The target is a DUF1292 domain-containing protein from Bacillota: MEFSKVATEMNTRIENGEQETVEIELDHGEIVNCAIMIVLTVNDKDYIVLLPLDKNGQNHDGNVWFYEFIWDGSDKEPELGYISDDAEYEAVSEAFDLYLDDVEFDELVELPEEGLDGEE

The starting antibody Fv, with each chain numbered sequentially: VH: QVQLVQSGAEMKKPGSSVKVSCKASGGKLNRFRIDWVRQAPGQGLEWMGGISTRKGKIKYAEKFQGRLTITADRATNTAYMELSSLRFEDTAIYYCARLQYKRDSLYKEQYWGQGTLVTVSS VL: DIVMTQSPLSLPVTPGEPASISCRSNQSINHPLFSFNFNWYLQRPGQSPQVLIYFAFIQAPGVPDRFSGSGSGTDFTLKISRVEAEDVGVYYCMQRTRRERTFGPGTKVDIK

Co-folded model of the target and the binder:
Amino acid sequence: MEFSKVATEMNTRIENGEQETVEIELDHGEIVNCAIMIVLTVNDKDYIVLLPLDKNGQNHDGNVWFYEFIWDGSDKEPELGYISDDAEYEAVSEAFDLYLDDVEFDELVELPEEGLDGEE
Amino acid sequence: QVQLVQSGAEMKKPGSSVKVSCKASGGKLNRFRIDWVRQAPGQGLEWMGGISTRKGKIKYAEKFQGRLTITADRATNTAYMELSSLRFEDTAIYYCARLQYKRDSLYKEQYWGQGTLVTVSS
Amino acid sequence: DIVMTQSPLSLPVTPGEPASISCRSNQSINHPLFSFNFNWYLQRPGQSPQVLIYFAFIQAPGVPDRFSGSGSGTDFTLKISRVEAEDVGVYYCMQRTRRERTFGPGTKVDIK
Repeated sequence: MEFSKVATEMNTRIENGEQETVEIELDHGEIVNCAIMIVLTVNDKDYIVLLPLDKNGQNHDGNVWFYEFIWDGSDKEPELGYISDDAEYEAVSEAFDLYLDDVEFDELVELPEEGLDGEE
Repeated sequence: QVQLVQSGAEMKKPGSSVKVSCKASGGKLNRFRIDWVRQAPGQGLEWMGGISTRKGKIKYAEKFQGRLTITADRATNTAYMELSSLRFEDTAIYYCARLQYKRDSLYKEQYWGQGTLVTVSS
Repeated sequence: DIVMTQSPLSLPVTPGEPASISCRSNQSINHPLFSFNFNWYLQRPGQSPQVLIYFAFIQAPGVPDRFSGSGSGTDFTLKISRVEAEDVGVYYCMQRTRRERTFGPGTKVDIK
């Protein structure tokens, strides 16, 4: 998986412990604290993957949230946007599932062509 | 709903090889991983290696490099491990475990086989 | 090589009381997904292992709420808020890295 320059910079900060959580305000005003998992690049756009946490810092289902990640790499705060297009969401969802698979098996071996299309 | 059924117990002599099968049934099997874990009598769990059937990637614990071969057959939904140059200390219960990712989730369903006892003796 | 330690190795418990098991790795993995790629397993007598806690703090489906996980970096804890008789068995932590998966030595939980 190839990451943009901005995604790479943010992922480095996450790895160094410089950016661990972010608060998300939901439509009705509820604030949810989220662990920042990774920033992905999909079709030349960046997306942040978040794991929502309860007030005790726990998560009980492992479900993640995806938002568009808009940042120029400066000292300004990144902006997070909703992904309203279903095809865009599906592409991000698939990229995340593939990324998880890759991080578990990152030994240097050539990938089979059908490995990315292994549907049943 | 996924079930893992392993081949039966084996009695082997030192220096020989053993091949253990792990057949998955039930559920959708288009993406899965198989790990192999063993447990010597009265001891803890020891990870041996694993295979991602989607990517064709294989990892071996350093201890088993050169003696362990992990393969999979997608047509039969069966993973195999083969351990060569068996020693007395290879006597253990060998487990296969399958990981399956839930979409949009960090959660990984794990299903364990029943275990296969391999006894290495003269 | 990653070396995992667990404390205690033997934990006699009284039903209804809390219990806590610690696990420590000799290596810290500073990666968003690898830092939390840490599982807790229970092996009940005569059974295959089962996952209790996934990714340091995510409960596997069907696991009672009394089980919780915490920690990061090199130090991780499994807590049982109120022990029940069915919780007996051996508890293993396991850390996954890019190269290997390493189990801790196990903590045997038994009724006093």

Every structure and outcome here is a computed prediction, and none has been measured.

## Step 1: H:Ser105Lys

With H:Ser105Lys, predicted affinity is higher than at the start. H: and L: mark the binder's heavy and light chains, and residues without a prefix are the target's. The CDR-H3 serine hydrogen-bonds to the backbone of Asp61 and Gly62, while lysine keeps the Asp61 bond and reaches Asn63. The pose shifts, and H:Arg103 gains a salt bridge with Asp86 as H:Arg31 loses one with Asp97. A long, positive side chain plausibly suits this acidic loop. This design becomes the incumbent, the best so far, on which we build.

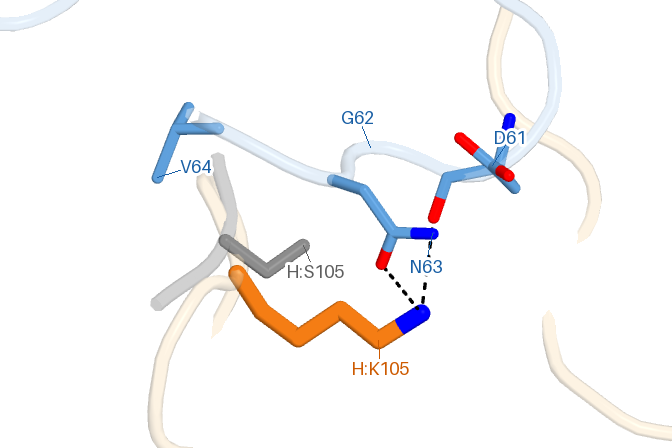
H:Ser105Lys beside Asp61, Gly62, Asn63 and Val64, with the old side chain gray, the new one orange and the target's residues blue. Dashes in these pictures mark polar contacts in a single prediction; the text goes by what most predictions agree on, which may be fewer bonds.

## Step 2: L:Leu33Tyr/L:Ile58Thr

Computed binding goes down with L:Leu33Tyr/L:Ile58Thr, so we keep the incumbent. In CDR-L1, leucine rests against Met37 and Tyr99, whereas tyrosine meets Ala35 instead. In CDR-L2, isoleucine lies along His60, Asp61 and Gly62; threonine packs only against Asp61, though it hydrogen-bonds to the His60 backbone. Both swaps give up nonpolar contact, and either could be responsible.

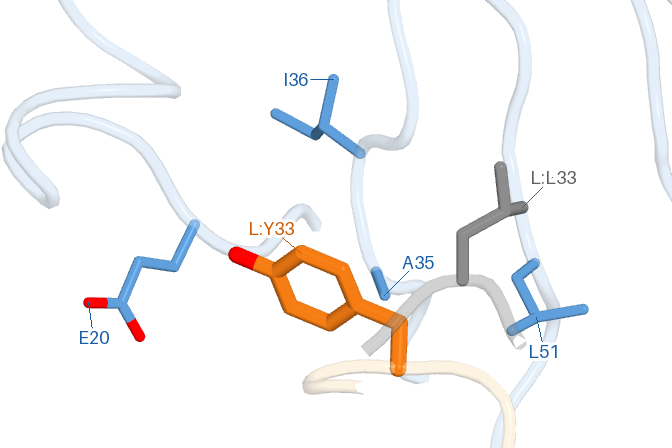
L:Leu33Tyr near Glu20, Ala35, Ile36 and Leu51, with the old binder overlaid on the new pose.

## Step 3: H:Tyr107Trp/L:Arg99Gln

For H:Tyr107Trp/L:Arg99Gln, predicted affinity is lower, and we leave both behind. The CDR-H3 tyrosine sits against Gly62. Tryptophan instead bonds to the Asp61 backbone, while H:Lys105 loses its own bond there. In CDR-L3, glutamine trades arginine's salt bridge with Glu107 for a hydrogen bond to Asp106. The cost might lie in the disturbed loop contacts, the lost charge, or both.

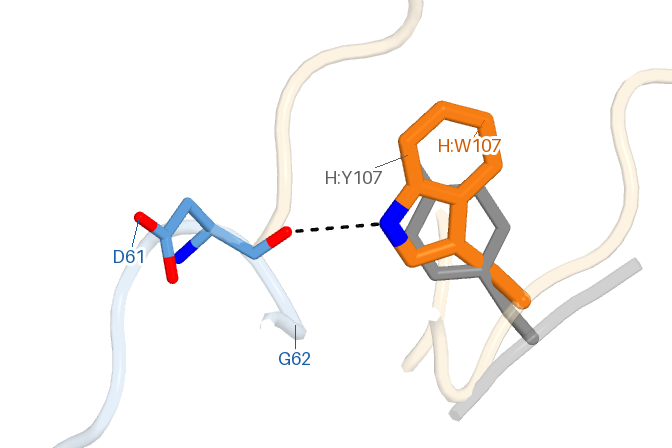
H:Tyr107Trp beside Asp61 and Gly62.

## Step 4: H:Arg54Pro/L:Pro32Tyr

Next comes H:Arg54Pro/L:Pro32Tyr, and computed binding goes up. In CDR-H2, proline keeps arginine's contact with Leu98 but drops its salt bridge with Asp97, which H:Arg31 picks up. H:Lys28 also pairs with Glu90. In CDR-L1, the old proline only grazes Ile14 and Met37, while tyrosine settles against both and against Glu15. The larger ring may fill spare room, but we cannot divide the credit between the swaps. Both enter the incumbent.

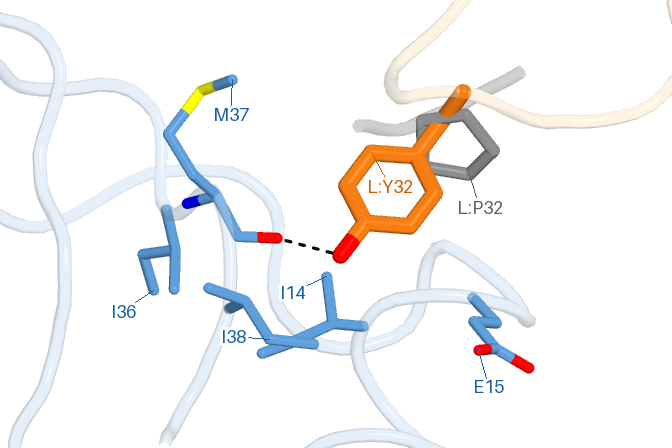
L:Pro32Tyr among Ile14, Glu15, Ile36, Met37 and Ile38.

## Step 5: H:Tyr101Glu

H:Tyr101Glu lowers predicted affinity and is set aside. This CDR-H3 tyrosine lies along a target helix, touching Ser93, Glu94 and Asp97 and hydrogen-bonding to Glu90 and Ser93. Glutamate retains only the Asp97 contact, which puts like charges together. The pose moves, and the salt bridges from H:Lys28 to Glu90 and H:Arg103 to Asp86 break. Losing the ring and its hydroxyl probably matters, with repulsion adding to the cost.

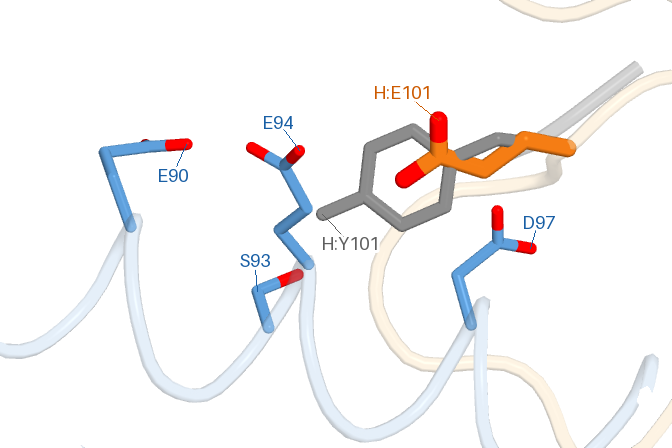
H:Tyr101Glu beside Glu90, Ser93, Glu94 and Asp97.

## Step 6: H:Pro54Tyr

With H:Pro54Tyr, computed binding is about the same, and proline stays. Tyrosine keeps the Leu98 contact and extends to Asp102, while H:Arg31 stops packing against Asp97. This CDR-H2 position seems to accept quite different shapes without rewarding extra bulk.

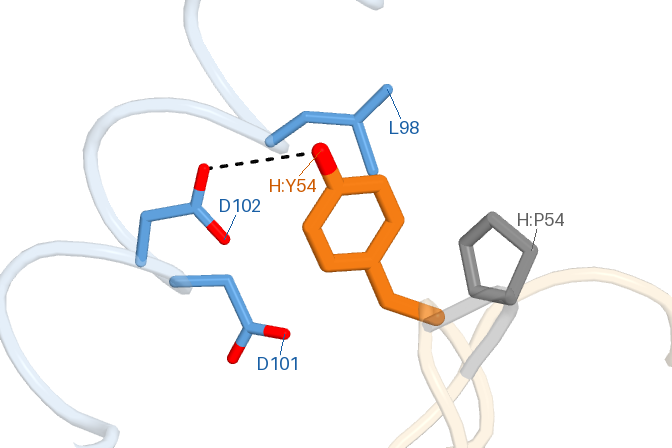
H:Pro54Tyr near Leu98, Asp101 and Asp102.

## Step 7: L:Arg98Lys

Predicted affinity is essentially unchanged by L:Arg98Lys, so the incumbent stands. The CDR-L3 arginine merely brushes Val103, Glu104 and Asp106, and lysine makes no lasting contact, although L:Arg96 gains packing against Glu104. A swap that preserves charge at the fringe of the interface probably has little to disturb.

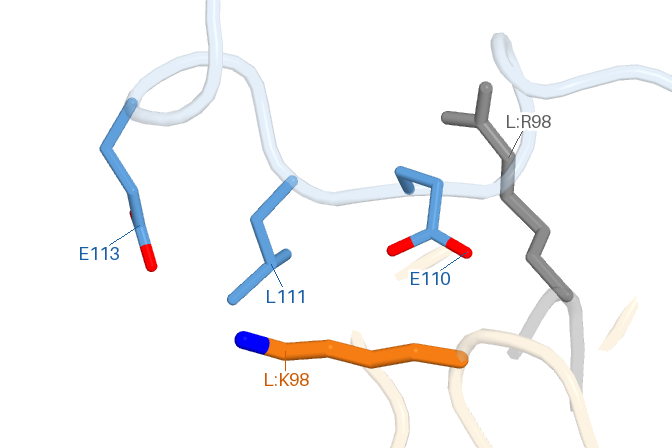
L:Arg98Lys with Glu110, Leu111 and Glu113, the old binder overlaid on the new pose.

## Step 8: H:Tyr107Glu

Computed binding goes down sharply with H:Tyr107Glu, which we discard. The ring's contact with Gly62 disappears, and glutamate scarcely reaches Asp61. The pose shifts, costing H:Tyr101 its hydrogen bond to Glu90. Glycine has no side chain, so a flat ring can lie close against the backbone there. A carboxylate likely fits poorly, especially beside an acidic loop.

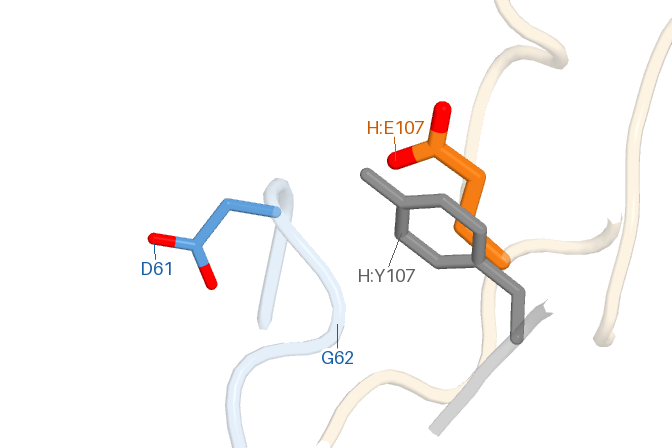
H:Tyr107Glu beside Asp61 and Gly62.

## Step 9: L:Tyr32Trp

L:Tyr32Trp leaves predicted affinity about level, and we retain tyrosine. Tryptophan keeps Met37 but exchanges Ile14 and Glu15 for Tyr99. Its neighbour L:Leu33 moves from Met37 and Tyr99 to Leu100 and Val103. CDR-L1 appears to redistribute its packing over this hydrophobic surface for no net gain.

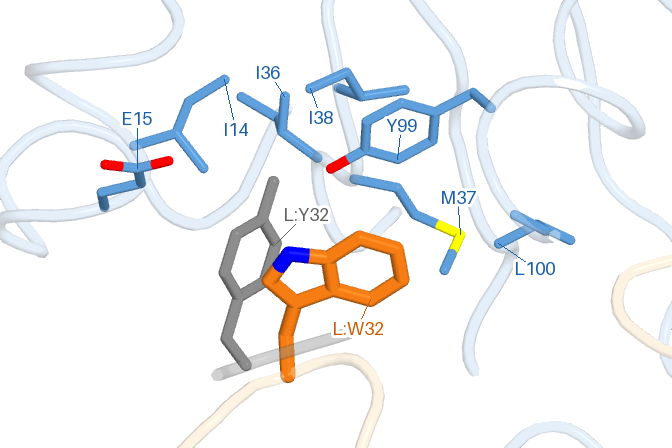
L:Tyr32Trp among Ile14, Glu15, Met37, Tyr99 and Leu100.

## Step 10: H:Ser52Asn/H:Tyr101Arg

When we try H:Ser52Asn/H:Tyr101Arg, predicted affinity is lower, and neither swap is kept. In CDR-H2, asparagine still touches Phe105 but lacks serine's hydrogen bond to Asp101. Arginine forms salt bridges with Asp97 and Asp101 and touches Leu100, yet abandons tyrosine's contacts with Glu90, Ser93 and Glu94 as the pose shifts. Either swap could be to blame. Still, with step 5 in mind, tyrosine's fit along the helix may matter more than charge.

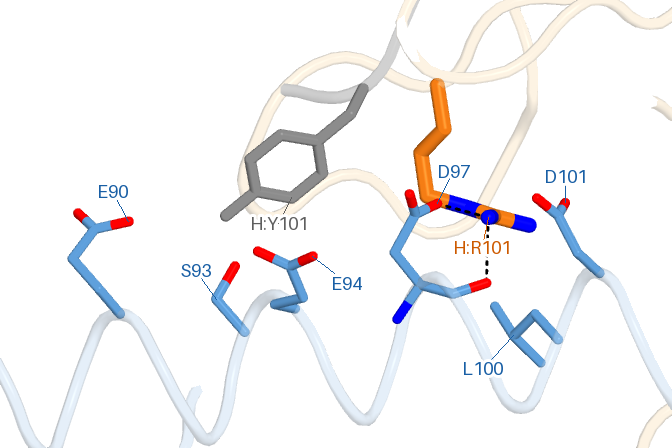
H:Tyr101Arg near Glu90, Ser93, Glu94, Asp97, Leu100 and Asp101.

## Step 11: H:Ile58Tyr/H:Leu106Asn

Under H:Ile58Tyr/H:Leu106Asn, computed binding goes down a long way, and the incumbent holds. The CDR-H2 position is marginal in both forms, with isoleucine skimming Phe105 and tyrosine skimming Leu108. The CDR-H3 leucine, however, nestles against Leu51, Gly62 and Phe96 and shares a backbone hydrogen bond with Gly62. Asparagine holds no stable contact, and the pose changes. A polar amide in a hydrophobic site is the likelier cause, though that swap is not tested alone.

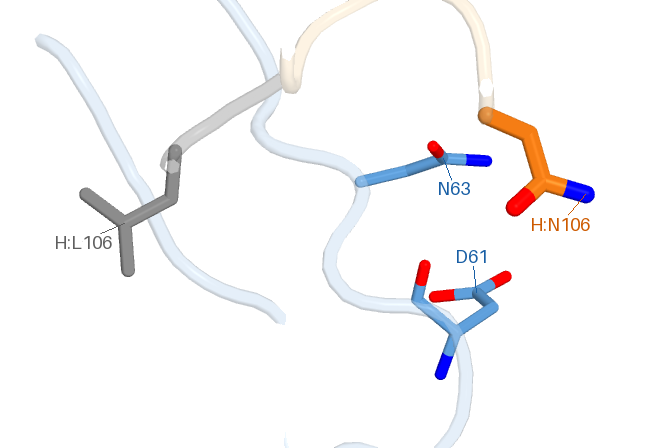
H:Leu106Asn with Asp61 and Asn63, the old binder overlaid on the new pose.

## Step 12: L:Ile58Leu

Predicted affinity is much lower with L:Ile58Leu, so isoleucine remains. Both side chains pack against His60, Asp61 and Gly62, and those contacts do not explain the drop. The pose does shift, with H:Leu106 leaving Gly62 and gaining Met37 and Val64. Perhaps isoleucine's exact shape helps seat the target loop.

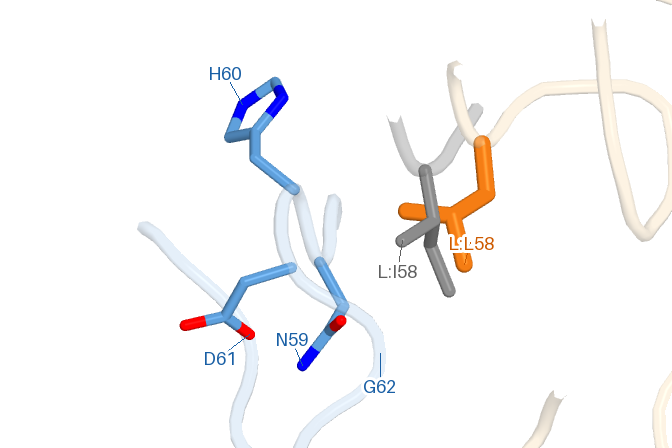
L:Ile58Leu along Asn59, His60, Asp61 and Gly62.

## Step 13: H:Asp104Gly

H:Asp104Gly sends computed binding up. The CDR-H3 aspartate packs against Tyr89 and hydrogen-bonds to it. Glycine gives that up but preserves the backbone hydrogen bonds to Val64 and Ser93. In the adjusted pose, H:Lys57 forms a salt bridge with Asp106 and L:Phe57 engages Gln58 and His60, while H:Lys28 lets go of Glu90. The backbone seems to do the useful work here, and glycine may help by adding flexibility and removing a negative charge near an acidic surface. This is our new incumbent.

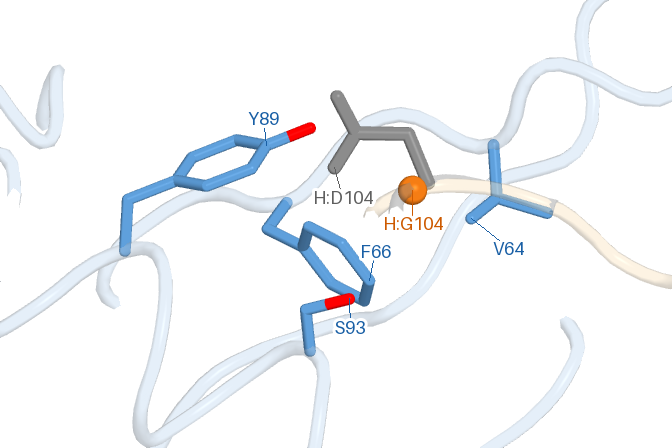
H:Asp104Gly near Val64, Phe66, Tyr89 and Ser93.

## Step 14: L:Ile58Arg

With L:Ile58Arg, predicted affinity is far lower, and the swap is dropped. Isoleucine lies along His60, Asp61 and Gly62, but the arginine variant yields no reliable pose, so we cannot say what it touches. Alongside the threonine and leucine results, this suggests a need for isoleucine's shape that positive charge cannot replace.

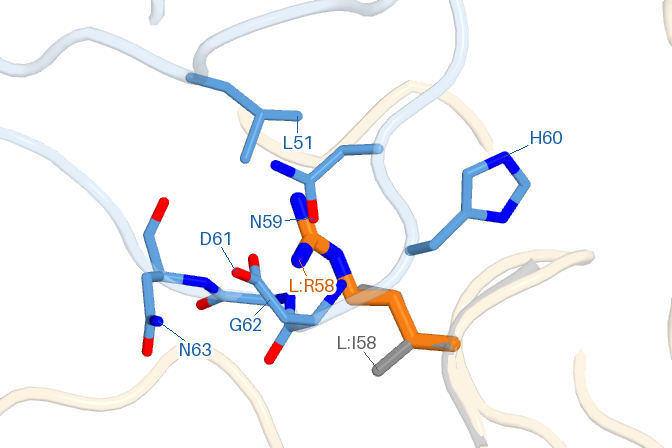
L:Ile58Arg near Leu51 and the Asn59 to Asn63 loop, with the variant overlaid on the earlier design's pose.

## What the predictions favor

The best design comes from step 13 and carries H:Arg54Pro/H:Asp104Gly/H:Ser105Lys/L:Pro32Tyr. Its predicted affinity is far higher than the starting design's, and its interface is modelled with confidence.

Its sequence is: VH: QVQLVQSGAEMKKPGSSVKVSCKASGGKLNRFRIDWVRQAPGQGLEWMGGISTPKGKIKYAEKFQGRLTITADRATNTAYMELSSLRFEDTAIYYCARLQYKRGKLYKEQYWGQGTLVTVSS VL: DIVMTQSPLSLPVTPGEPASISCRSNQSINHYLFSFNFNWYLQRPGQSPQVLIYFAFIQAPGVPDRFSGSGSGTDFTLKISRVEAEDVGVYYCMQRTRRERTFGPGTKVDIK

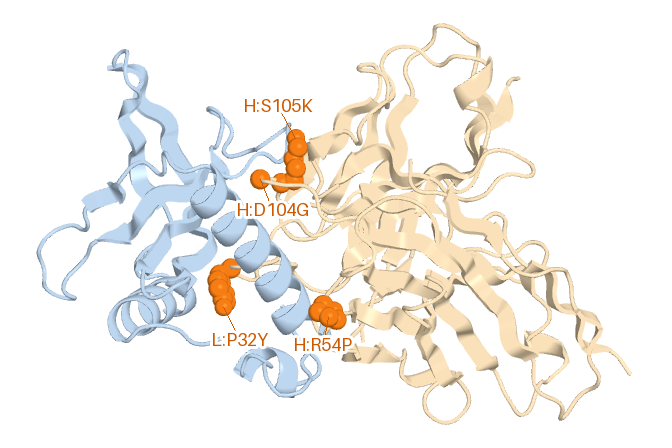
The whole final complex, with the target pale blue, the binder pale orange and the side chains that differ from the start as orange spheres.

The predictions favor a close-fitting CDR-H3. That means H:Tyr101 along the helix, H:Gly104 bonding through its backbone, H:Lys105 reaching Asp61 and Asn63, hydrophobic H:Leu106 against Leu51 and Phe96, and the ring of H:Tyr107 on Gly62. In the light chain, they favor L:Ile58 along the target loop, L:Leu33 on Met37 and Tyr99, and an aromatic ring at L:32.

Around that core, positive side chains meet the target's many acids. H:Arg103 pairs with Asp86 and Glu90, H:Arg31 and H:Lys108 with Asp97, H:Lys55 and H:Lys57 with Asp102, and H:Arg33, L:Arg96 and L:Arg101 with Glu104. H:54 and L:98 tolerate the single swaps tried.

The predictions argue against acidic residues at H:101, H:104 and H:107, probably against a polar one at H:106, and against even a conservative change at L:58. They favor complementary charge on this target so long as the close packing is preserved.